# Reading an antibody interface on glutaredoxin-1

A tyrosine sits between the two active-site cysteines of glutaredoxin-1, a small eukaryotic redox protein and our target. It lies near the start of a helix that, together with the preceding loop and a second helix near the C-terminus, forms the site for an antibody Fv. All structures and binding effects described here come from computation, and none has been measured.

Target sequence: MSAKTFVDGLLKSHKVVVFSKSYCPYCHKARAALESQNIKPGAMEWVEIDNRPDCSEIQDYLQSITGARSVPRVFINQKFFGGGDDTAAAAKNGKLAQLLKEAQAI

Starting antibody: VH: QITLKESGPTLVKPTQTLTLTCTFSGFSFSTGYTIDSWIRQPPGKALEWLASIDKYDKKFNNPSLKSRLTVTKDTSKNQVVLTMTNMDPVDTATYYCARSTLSPDFYFTLDIWGQGTLVTVSS VL: DIQMTQSPSSLSTSVGDRVTITCRASQDLDDFLAWYQQKPGKAPKLLIYAASSLQSGVASRFSGSGSGTDFTFTISSLQPEDVATYFCQQDLGFPYTFGQGTKLEIK

Backbone model:
């Protein structure tokens, strides 16, 4: 299965998708921000890619659709939203809650 | 106002398995994502991180001790358990549990610590 | 593993003096650096997180600065109750690693 098919499949089937690595503090920052929003059970798919054999291919595809290989890559309602700092800032200013409500994830 | 308390044996013999339990108590308010950690400090030496477990049961072990460490949690009992196999006198240390909680800036740092428990490994 | 090197290893100074302790990381931490105080027989106490953010309930004489690989911890005016060991910790990634500590004493 190609990285494109894997990623696009997750984006179609979940309201919030995060691509992450286990040892990434910006990923922890994004998770904290998202967790502060009371997301509905099952609405968020958290994908740890660092132990996958296709990790590099996933990051290449994420770069092609988001502009960066870096994690986290946060998607809301099938659209790229941002990285860890973007997600934290949006939680503070209320924009994250707004986007999650529009996506019916909260 | 959350407190952490380590419990378990204070004396073990070489080759035995150590099991330590960290119990969380006090008023708790759900704040989302948390990470709970075990850290040890040999007498007069630096702190050494052993293992962590997050809210979703994702586990992280110090690679230098990976085969010896198991961390688990029981959310119904508010407990995190460390198991460390094949104890040796060099493992004599004060063992701490700690929790990383959410800062206003969405940082996780070891901000809540238990008192620690000294575990002596001796024949 | 990210290696953390503190300087100095010990320091003896007077009440009211300014104290400066440094921490160097073997790789770029951005601001994922914390400072702790540990008194004999007690657990560490978090003072500074995110390199420069003061933990709630911590006295304003404590401060931190820096980013990347070089970090500084400062006590603006040493008080008698500040006698302790101080150490840095990186929380960029696992394994979390700690500096060896700086033992602070009063002359």

Residues are numbered sequentially along each chain, not by an antibody numbering scheme. The tyrosine is target Y26, and its helix presents residues from P25 to S36. Target S22 and Y23 lie in the loop, while A88, A91 and K92 belong to the second helix. Each mutant is made from the running best and compared with it, beginning with the starting antibody.

## CDR-H2 and target E35

With heavy-chain K55Q, predicted affinity falls. The lysine, in CDR-H2, forms a salt bridge with target E35. Glutamine is polar but uncharged, so the missing charge pair is a plausible cause, although the mutant cannot be placed on the target reliably enough to read its contacts. The starting antibody remains the running best.

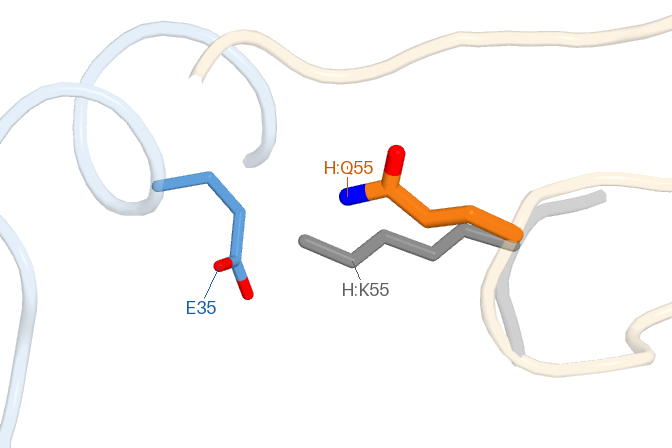
Heavy-chain K55Q beside target E35, with the old side chain in gray, the new one in orange and the target in blue. The close-ups each come from a single predicted structure, whose polar contacts are dashed; the description keeps to bonds found in a majority of the models.

## CDR-H3 and target A32

Heavy-chain L102P raises predicted affinity sharply. The leucine in CDR-H3 only grazes target A32, whereas proline packs against it. An alanine on a helix offers a low, nonpolar surface that suits a compact ring, and proline may also hold the loop in a favorable shape by restricting its backbone.

Elsewhere, heavy-chain K58 gains contact with target S22, light-chain L92 draws away from target P25, and light-chain D30 comes near the similarly charged target D85. This mutant becomes the running best.

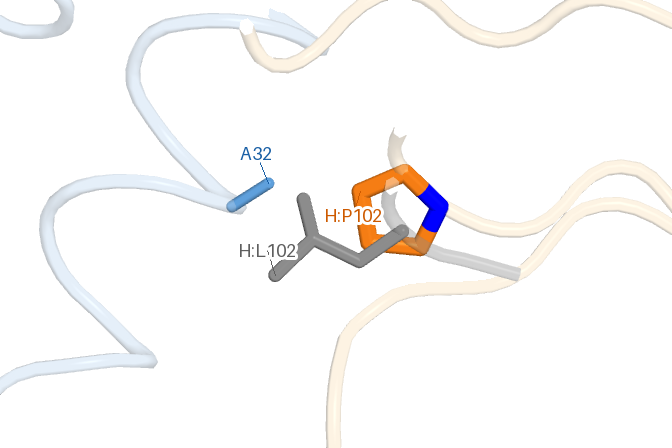
Heavy-chain L102P next to target A32.

## CDR-L3 at the start of the helix

Light-chain L92F leaves predicted affinity about where it was. The leucine hardly reaches target P25 in this background, and the phenylalanine rests against target Y26. Light-chain F94 also gains packing on target Y23 and H28, while heavy-chain K58 loses target S22. New contacts need not add up to a net benefit, and the running best keeps its leucine.

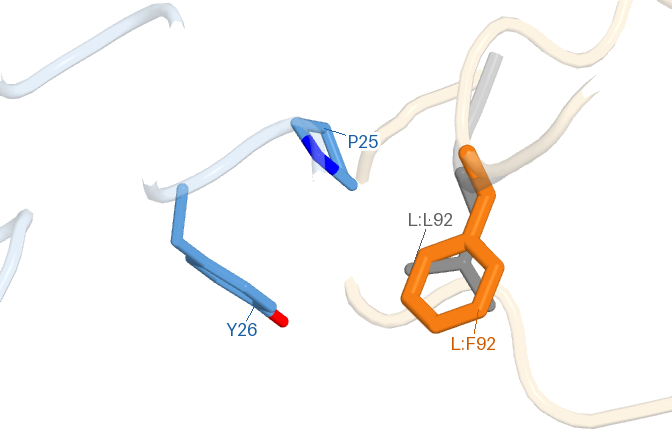
Light-chain L92F with target P25 and Y26.

## Along the face of the helix

When heavy-chain Y107E and F108Y are made together, predicted affinity falls. Heavy-chain Y107 both packs against target K29 and hydrogen bonds to it, and glutamate replaces these contacts with a salt bridge. At heavy-chain position 108, either ring lies against target H28 and A32.

Lysine has a long hydrocarbon stem, and covering it may be worth more than pairing with its charge. The added hydroxyl next door could also carry a cost, so neither mutation can be blamed alone. Both are dropped.

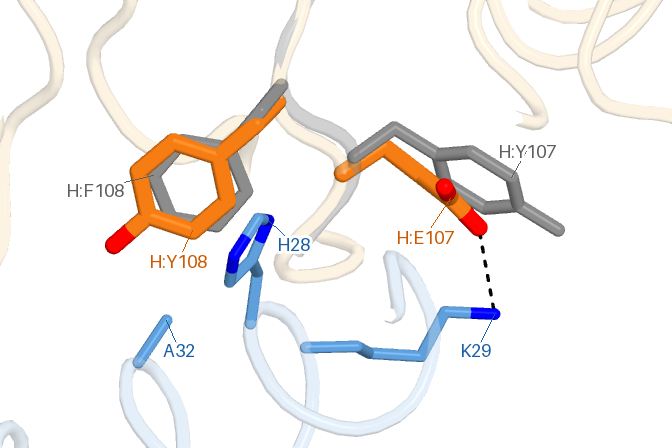
Heavy-chain Y107E and F108Y with target H28, K29 and A32.

Combining heavy-chain Y56R and F106H makes predicted affinity fall steeply. In CDR-H2, Y56 packs against target R31 and E35 and hydrogen bonds to E35. Arginine keeps the packing on E35 and forms a salt bridge there, but it also puts a positive charge near R31. In CDR-H3, F106 spans target K29, A32, A33, A88 and A91, whereas the more polar histidine finds no lasting contact.

The antibody shifts on the target, and heavy-chain K55 loses its salt bridge. Charge repulsion and lost nonpolar packing may both contribute. The running best is unchanged.

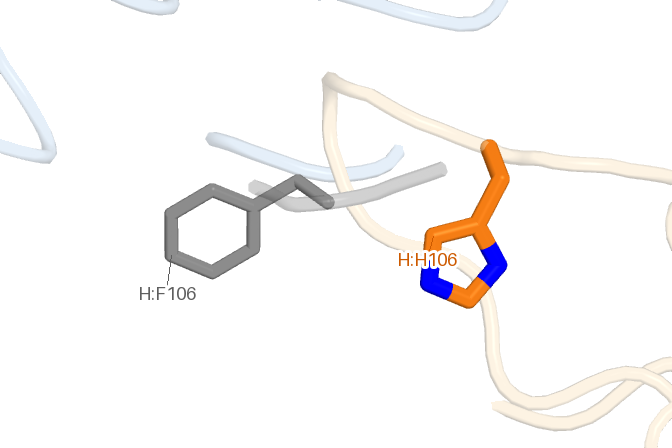
Heavy-chain F106H, with the previous antibody overlaid on the mutant's pose.

Predicted affinity also falls with light-chain D30W. The aspartate in CDR-L1 hydrogen bonds to target Y26, though it sits near the negative charge of target D85. Tryptophan removes that repulsion but only brushes Y26. The cost could come from the lost hydrogen bond or from accommodating a bulky ring, and this mutant cannot separate the two. The aspartate stays.

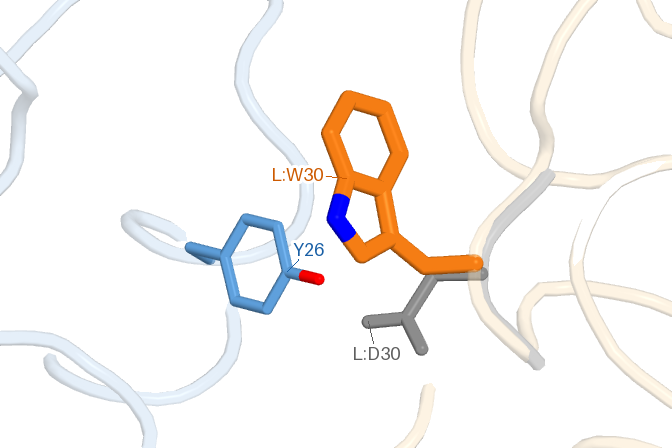
Light-chain D30W beside target Y26.

Heavy-chain F108L arrives together with light-chain L29V, and predicted affinity rises. The heavy-chain phenylalanine contacts target H28 and A32, while the smaller leucine keeps only H28. Neither residue at light-chain position 29 has a stable contact with the target.

Around them, light-chain L92 gains packing on target P25, light-chain F94 does so on target Y23, and light-chain D30 is no longer close to target D85. The smaller side chains may let the light chain settle more comfortably, but the credit belongs to the pair. Both mutations enter the running best.

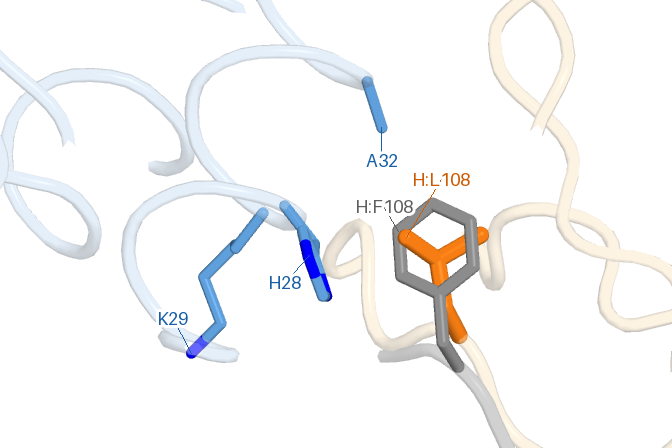
Heavy-chain F108L with target H28, K29 and A32.

## Target Y23 and the alanine patch

Light-chain F94L brings a large fall in predicted affinity. The phenylalanine in CDR-L3 lies against target Y23, in the loop before the helix. Leucine is also hydrophobic, but it lacks the broad, flat surface that suits a neighboring aromatic ring. That explanation is tentative, because the mutant's position on the target is uncertain. Phenylalanine is retained.

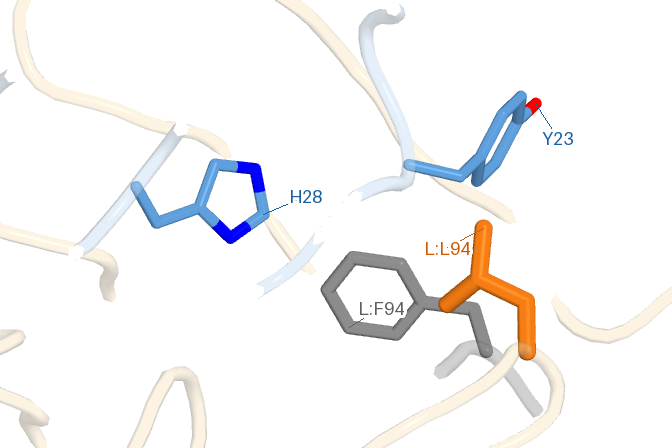
Light-chain F94L overlaid on the earlier design's pose, with target Y23 and H28.

For heavy-chain F106G, predicted affinity falls a long way. In the running best, this ring covers target A32, A33 and S36 on one helix and A88 and A91 on the other. Glycine makes only glancing contact with the first helix, and heavy-chain I35 loses its packing on target H28.

Clustered alanines leave a shallow hydrophobic surface that a large side chain can cover. Leaving it bare probably explains much of the loss, though glycine may also loosen the loop. The mutation is discarded.

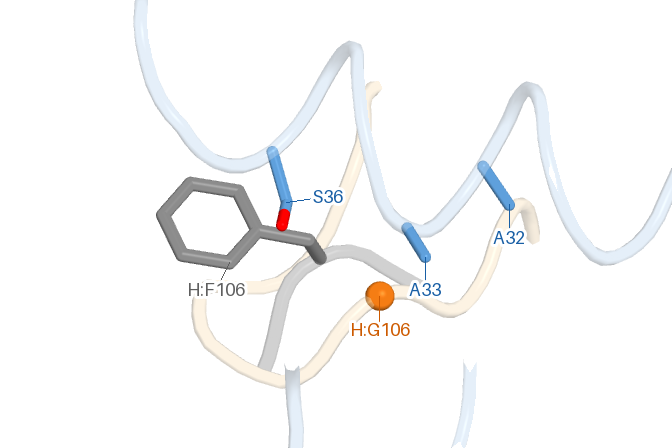
Heavy-chain F106G with target A32, A33 and S36, the previous antibody overlaid on the mutant's pose.

## CDR-L3 and target P25

Light-chain L92F is now made in the current background, and predicted affinity rises. Leucine and phenylalanine both pack against target P25, so the contacts alone do not explain the gain. Aromatic faces often pair well with proline rings, which may help here.

The same mutation is neutral before heavy-chain F108L and light-chain L29V are present, when its ring meets target Y26. The value of a side chain therefore seems to depend on how the rest of the antibody positions it. This mutant becomes the running best.

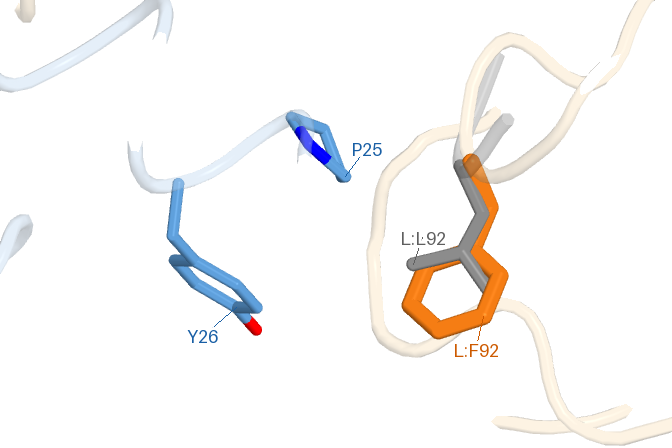
Light-chain L92F near target P25 and Y26.

## The charged residues of the two helices

With heavy-chain Y56K, predicted affinity falls sharply. Tyrosine lies across target R31 and E35 and hydrogen bonds to the glutamate, while lysine scarcely reaches either. Heavy-chain Y33 and I35 also lose their packing on target H28. A positive charge might seem a natural partner for E35, but this mixed-charge surface appears to prefer a neutral ring with a hydrogen-bond donor. The running best keeps its tyrosine.

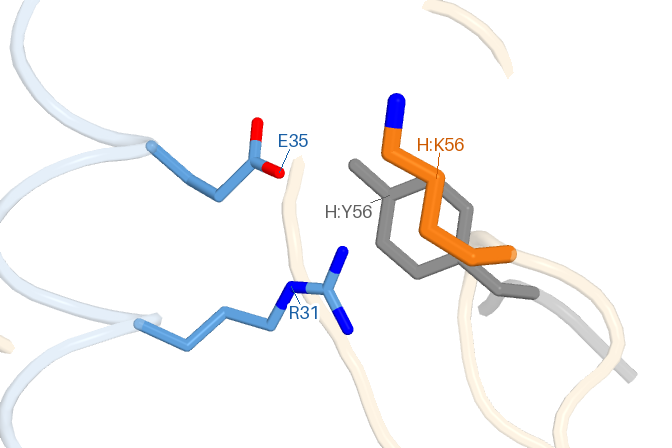
Heavy-chain Y56K with target R31 and E35.

A large fall in predicted affinity follows heavy-chain D105V. The aspartate in CDR-H3 makes a salt bridge with target K92 on the second helix. Valine cannot pair with that charge and only skims target K29 and K92. Heavy-chain packing on target H28 and S22 is reduced too, which suggests that the salt bridge helps seat the wider interface. The mutation is not kept.

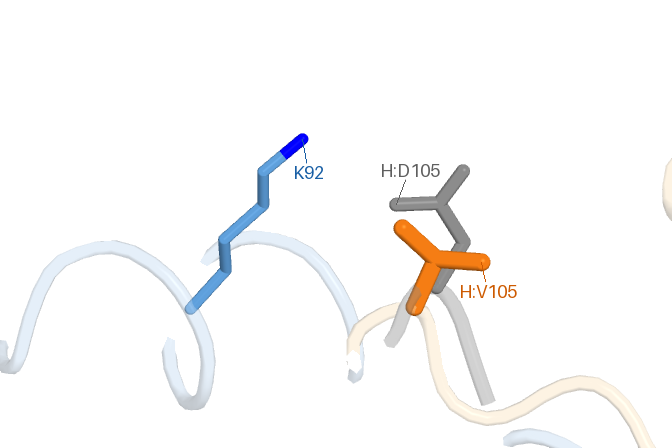
Heavy-chain D105V next to target K92.

## Around target Y23 and Y26

Light-chain F94Y causes predicted affinity to fall steeply. Both rings pack against target Y23, so that contact does not account for the difference. Farther away, heavy-chain Y33 and I35 lose target H28 and heavy-chain F60 loses target S22, while heavy-chain P104 gains target A91 and K92.

One reading is that the hydroxyl has no room and nudges the antibody out of place. Since leucine also fares poorly, the position seems to favor the particular size and nonpolar shape of phenylalanine, which stays.

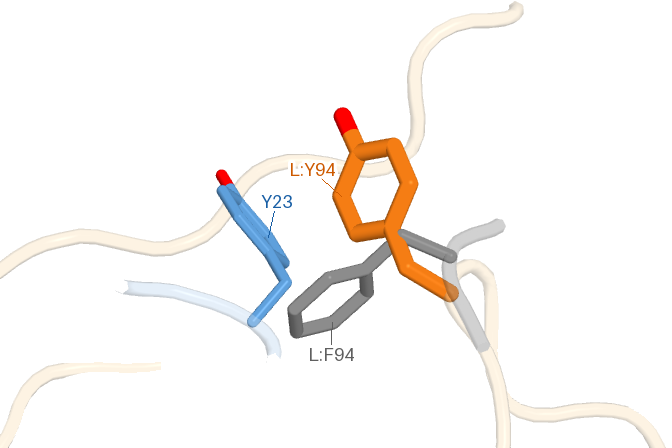
Light-chain F94Y beside target Y23.

Predicted affinity holds roughly steady with light-chain D30V. Valine gives up the hydrogen bond to target Y26 and makes only slight contact with it. Tryptophan loses the same bond, so its penalty more likely reflects bulk, although the two mutants have different backgrounds. With nothing gained, the running best retains aspartate.

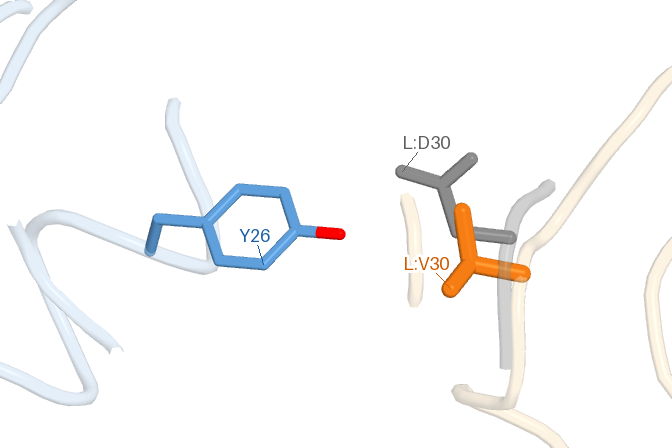
Light-chain D30V beside target Y26.

## CDR-H2 and its neighbors, from loop to helix

Under heavy-chain F60L, predicted affinity falls. Phenylalanine reaches both S22 and Y23 in the target loop, but leucine holds only Y23. Heavy-chain Y33 also loses contact with target H28. The ring's greater reach probably matters, and new packing between light-chain F92 and target Y26 does not make up the loss. The running best stands.

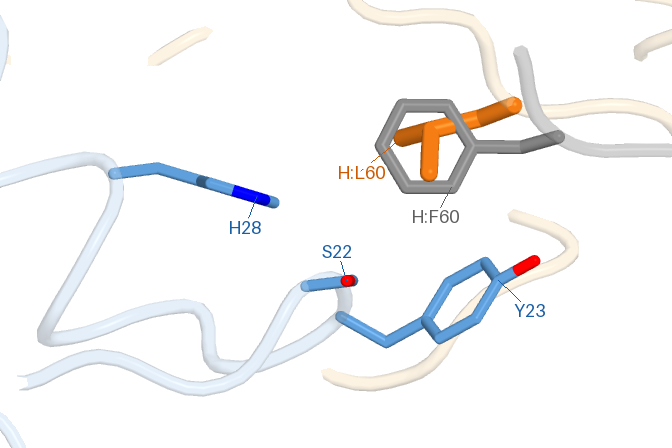
Heavy-chain F60L with target S22, Y23 and H28.

Heavy-chain Y56W makes little difference to predicted affinity. Like tyrosine, tryptophan packs against target R31 and E35 and hydrogen bonds to E35. Set beside the lysine and arginine mutants, this supports the inference that the position needs a flat surface with a donor, which either aromatic residue supplies. Tyrosine is carried forward.

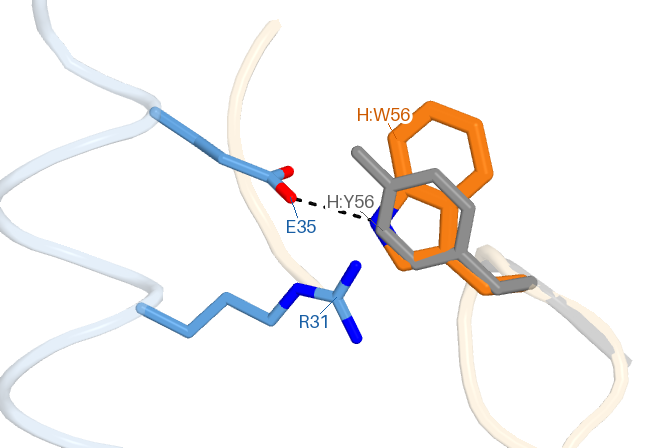
Heavy-chain Y56W with target R31 and E35.

Heavy-chain F60L is paired with light-chain Y96Q, and predicted affinity falls. Again the leucine keeps target Y23 and loses S22. In CDR-L3, the original tyrosine has no consistent target contact, and the glutamine just grazes target Y23.

Backbone-mediated hydrogen bonds appear between heavy-chain K58 and target S22 and between light-chain D91 and target Y23, while heavy-chain F106 loses target S36. The outcome resembles that of heavy-chain F60L alone, so the glutamine offers no evident rescue. Neither mutation is adopted.

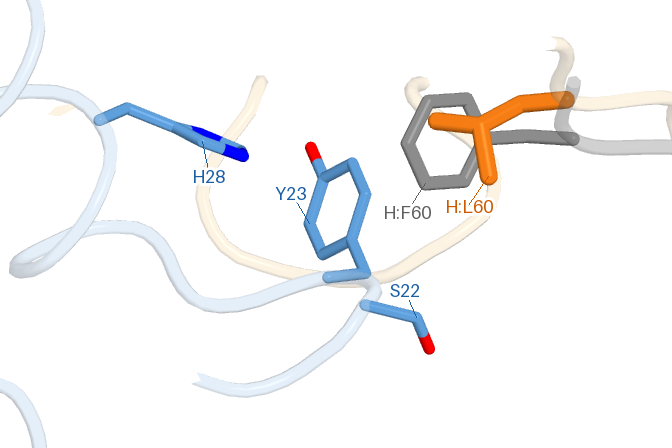
Heavy-chain F60L in the double mutant, with target S22, Y23 and H28.

## The whole interface

The best design overall carries heavy-chain L102P and F108L with light-chain L29V and L92F. Its predicted affinity is far above that of the starting antibody, and its interface is modelled with confidence.

Final antibody: VH: QITLKESGPTLVKPTQTLTLTCTFSGFSFSTGYTIDSWIRQPPGKALEWLASIDKYDKKFNNPSLKSRLTVTKDTSKNQVVLTMTNMDPVDTATYYCARSTPSPDFYLTLDIWGQGTLVTVSS VL: DIQMTQSPSSLSTSVGDRVTITCRASQDVDDFLAWYQQKPGKAPKLLIYAASSLQSGVASRFSGSGSGTDFTFTISSLQPEDVATYFCQQDFGFPYTFGQGTKLEIK

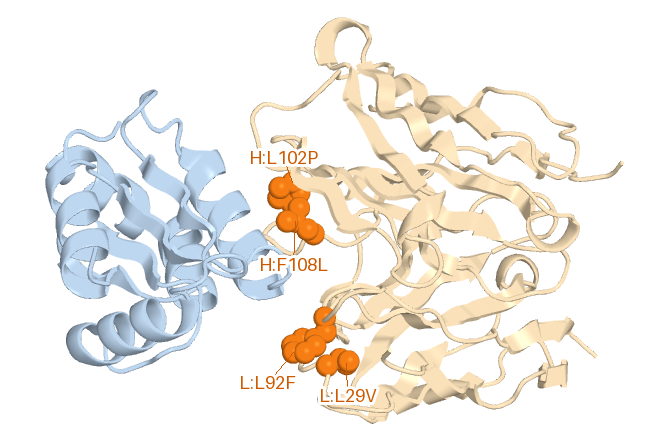
The final complex, with the target in pale blue, the antibody in pale orange and the side chains that differ from the start as orange spheres.

Against this target, the predictions favor aromatic packing supported by salt bridges. Heavy-chain F106 covers the alanine patch between the helices, and tyrosine or tryptophan at heavy-chain position 56 spans target R31 and E35. The target loop around Y23 is best served by phenylalanine at heavy-chain position 60 and light-chain position 94. Heavy-chain K55 and D105 supply the opposite charges for target E35 and K92.

Along the helix, the models favor a compact proline at heavy-chain position 102 against target A32. Heavy-chain Y107 on target K29 and heavy-chain L108 on target H28 are also preferred, though that evidence comes from double mutants. Once heavy-chain L108 and light-chain V29 are present, phenylalanine at light-chain position 92 suits target P25. Light-chain position 30 accepts either aspartate or valine.

The predictions argue against shrinking the rings on the alanine patch or the target loop, neutralizing either salt bridge, and placing a positive charge beside target R31. They also disfavor a bulky tryptophan at light-chain position 30 and an added hydroxyl at light-chain position 94.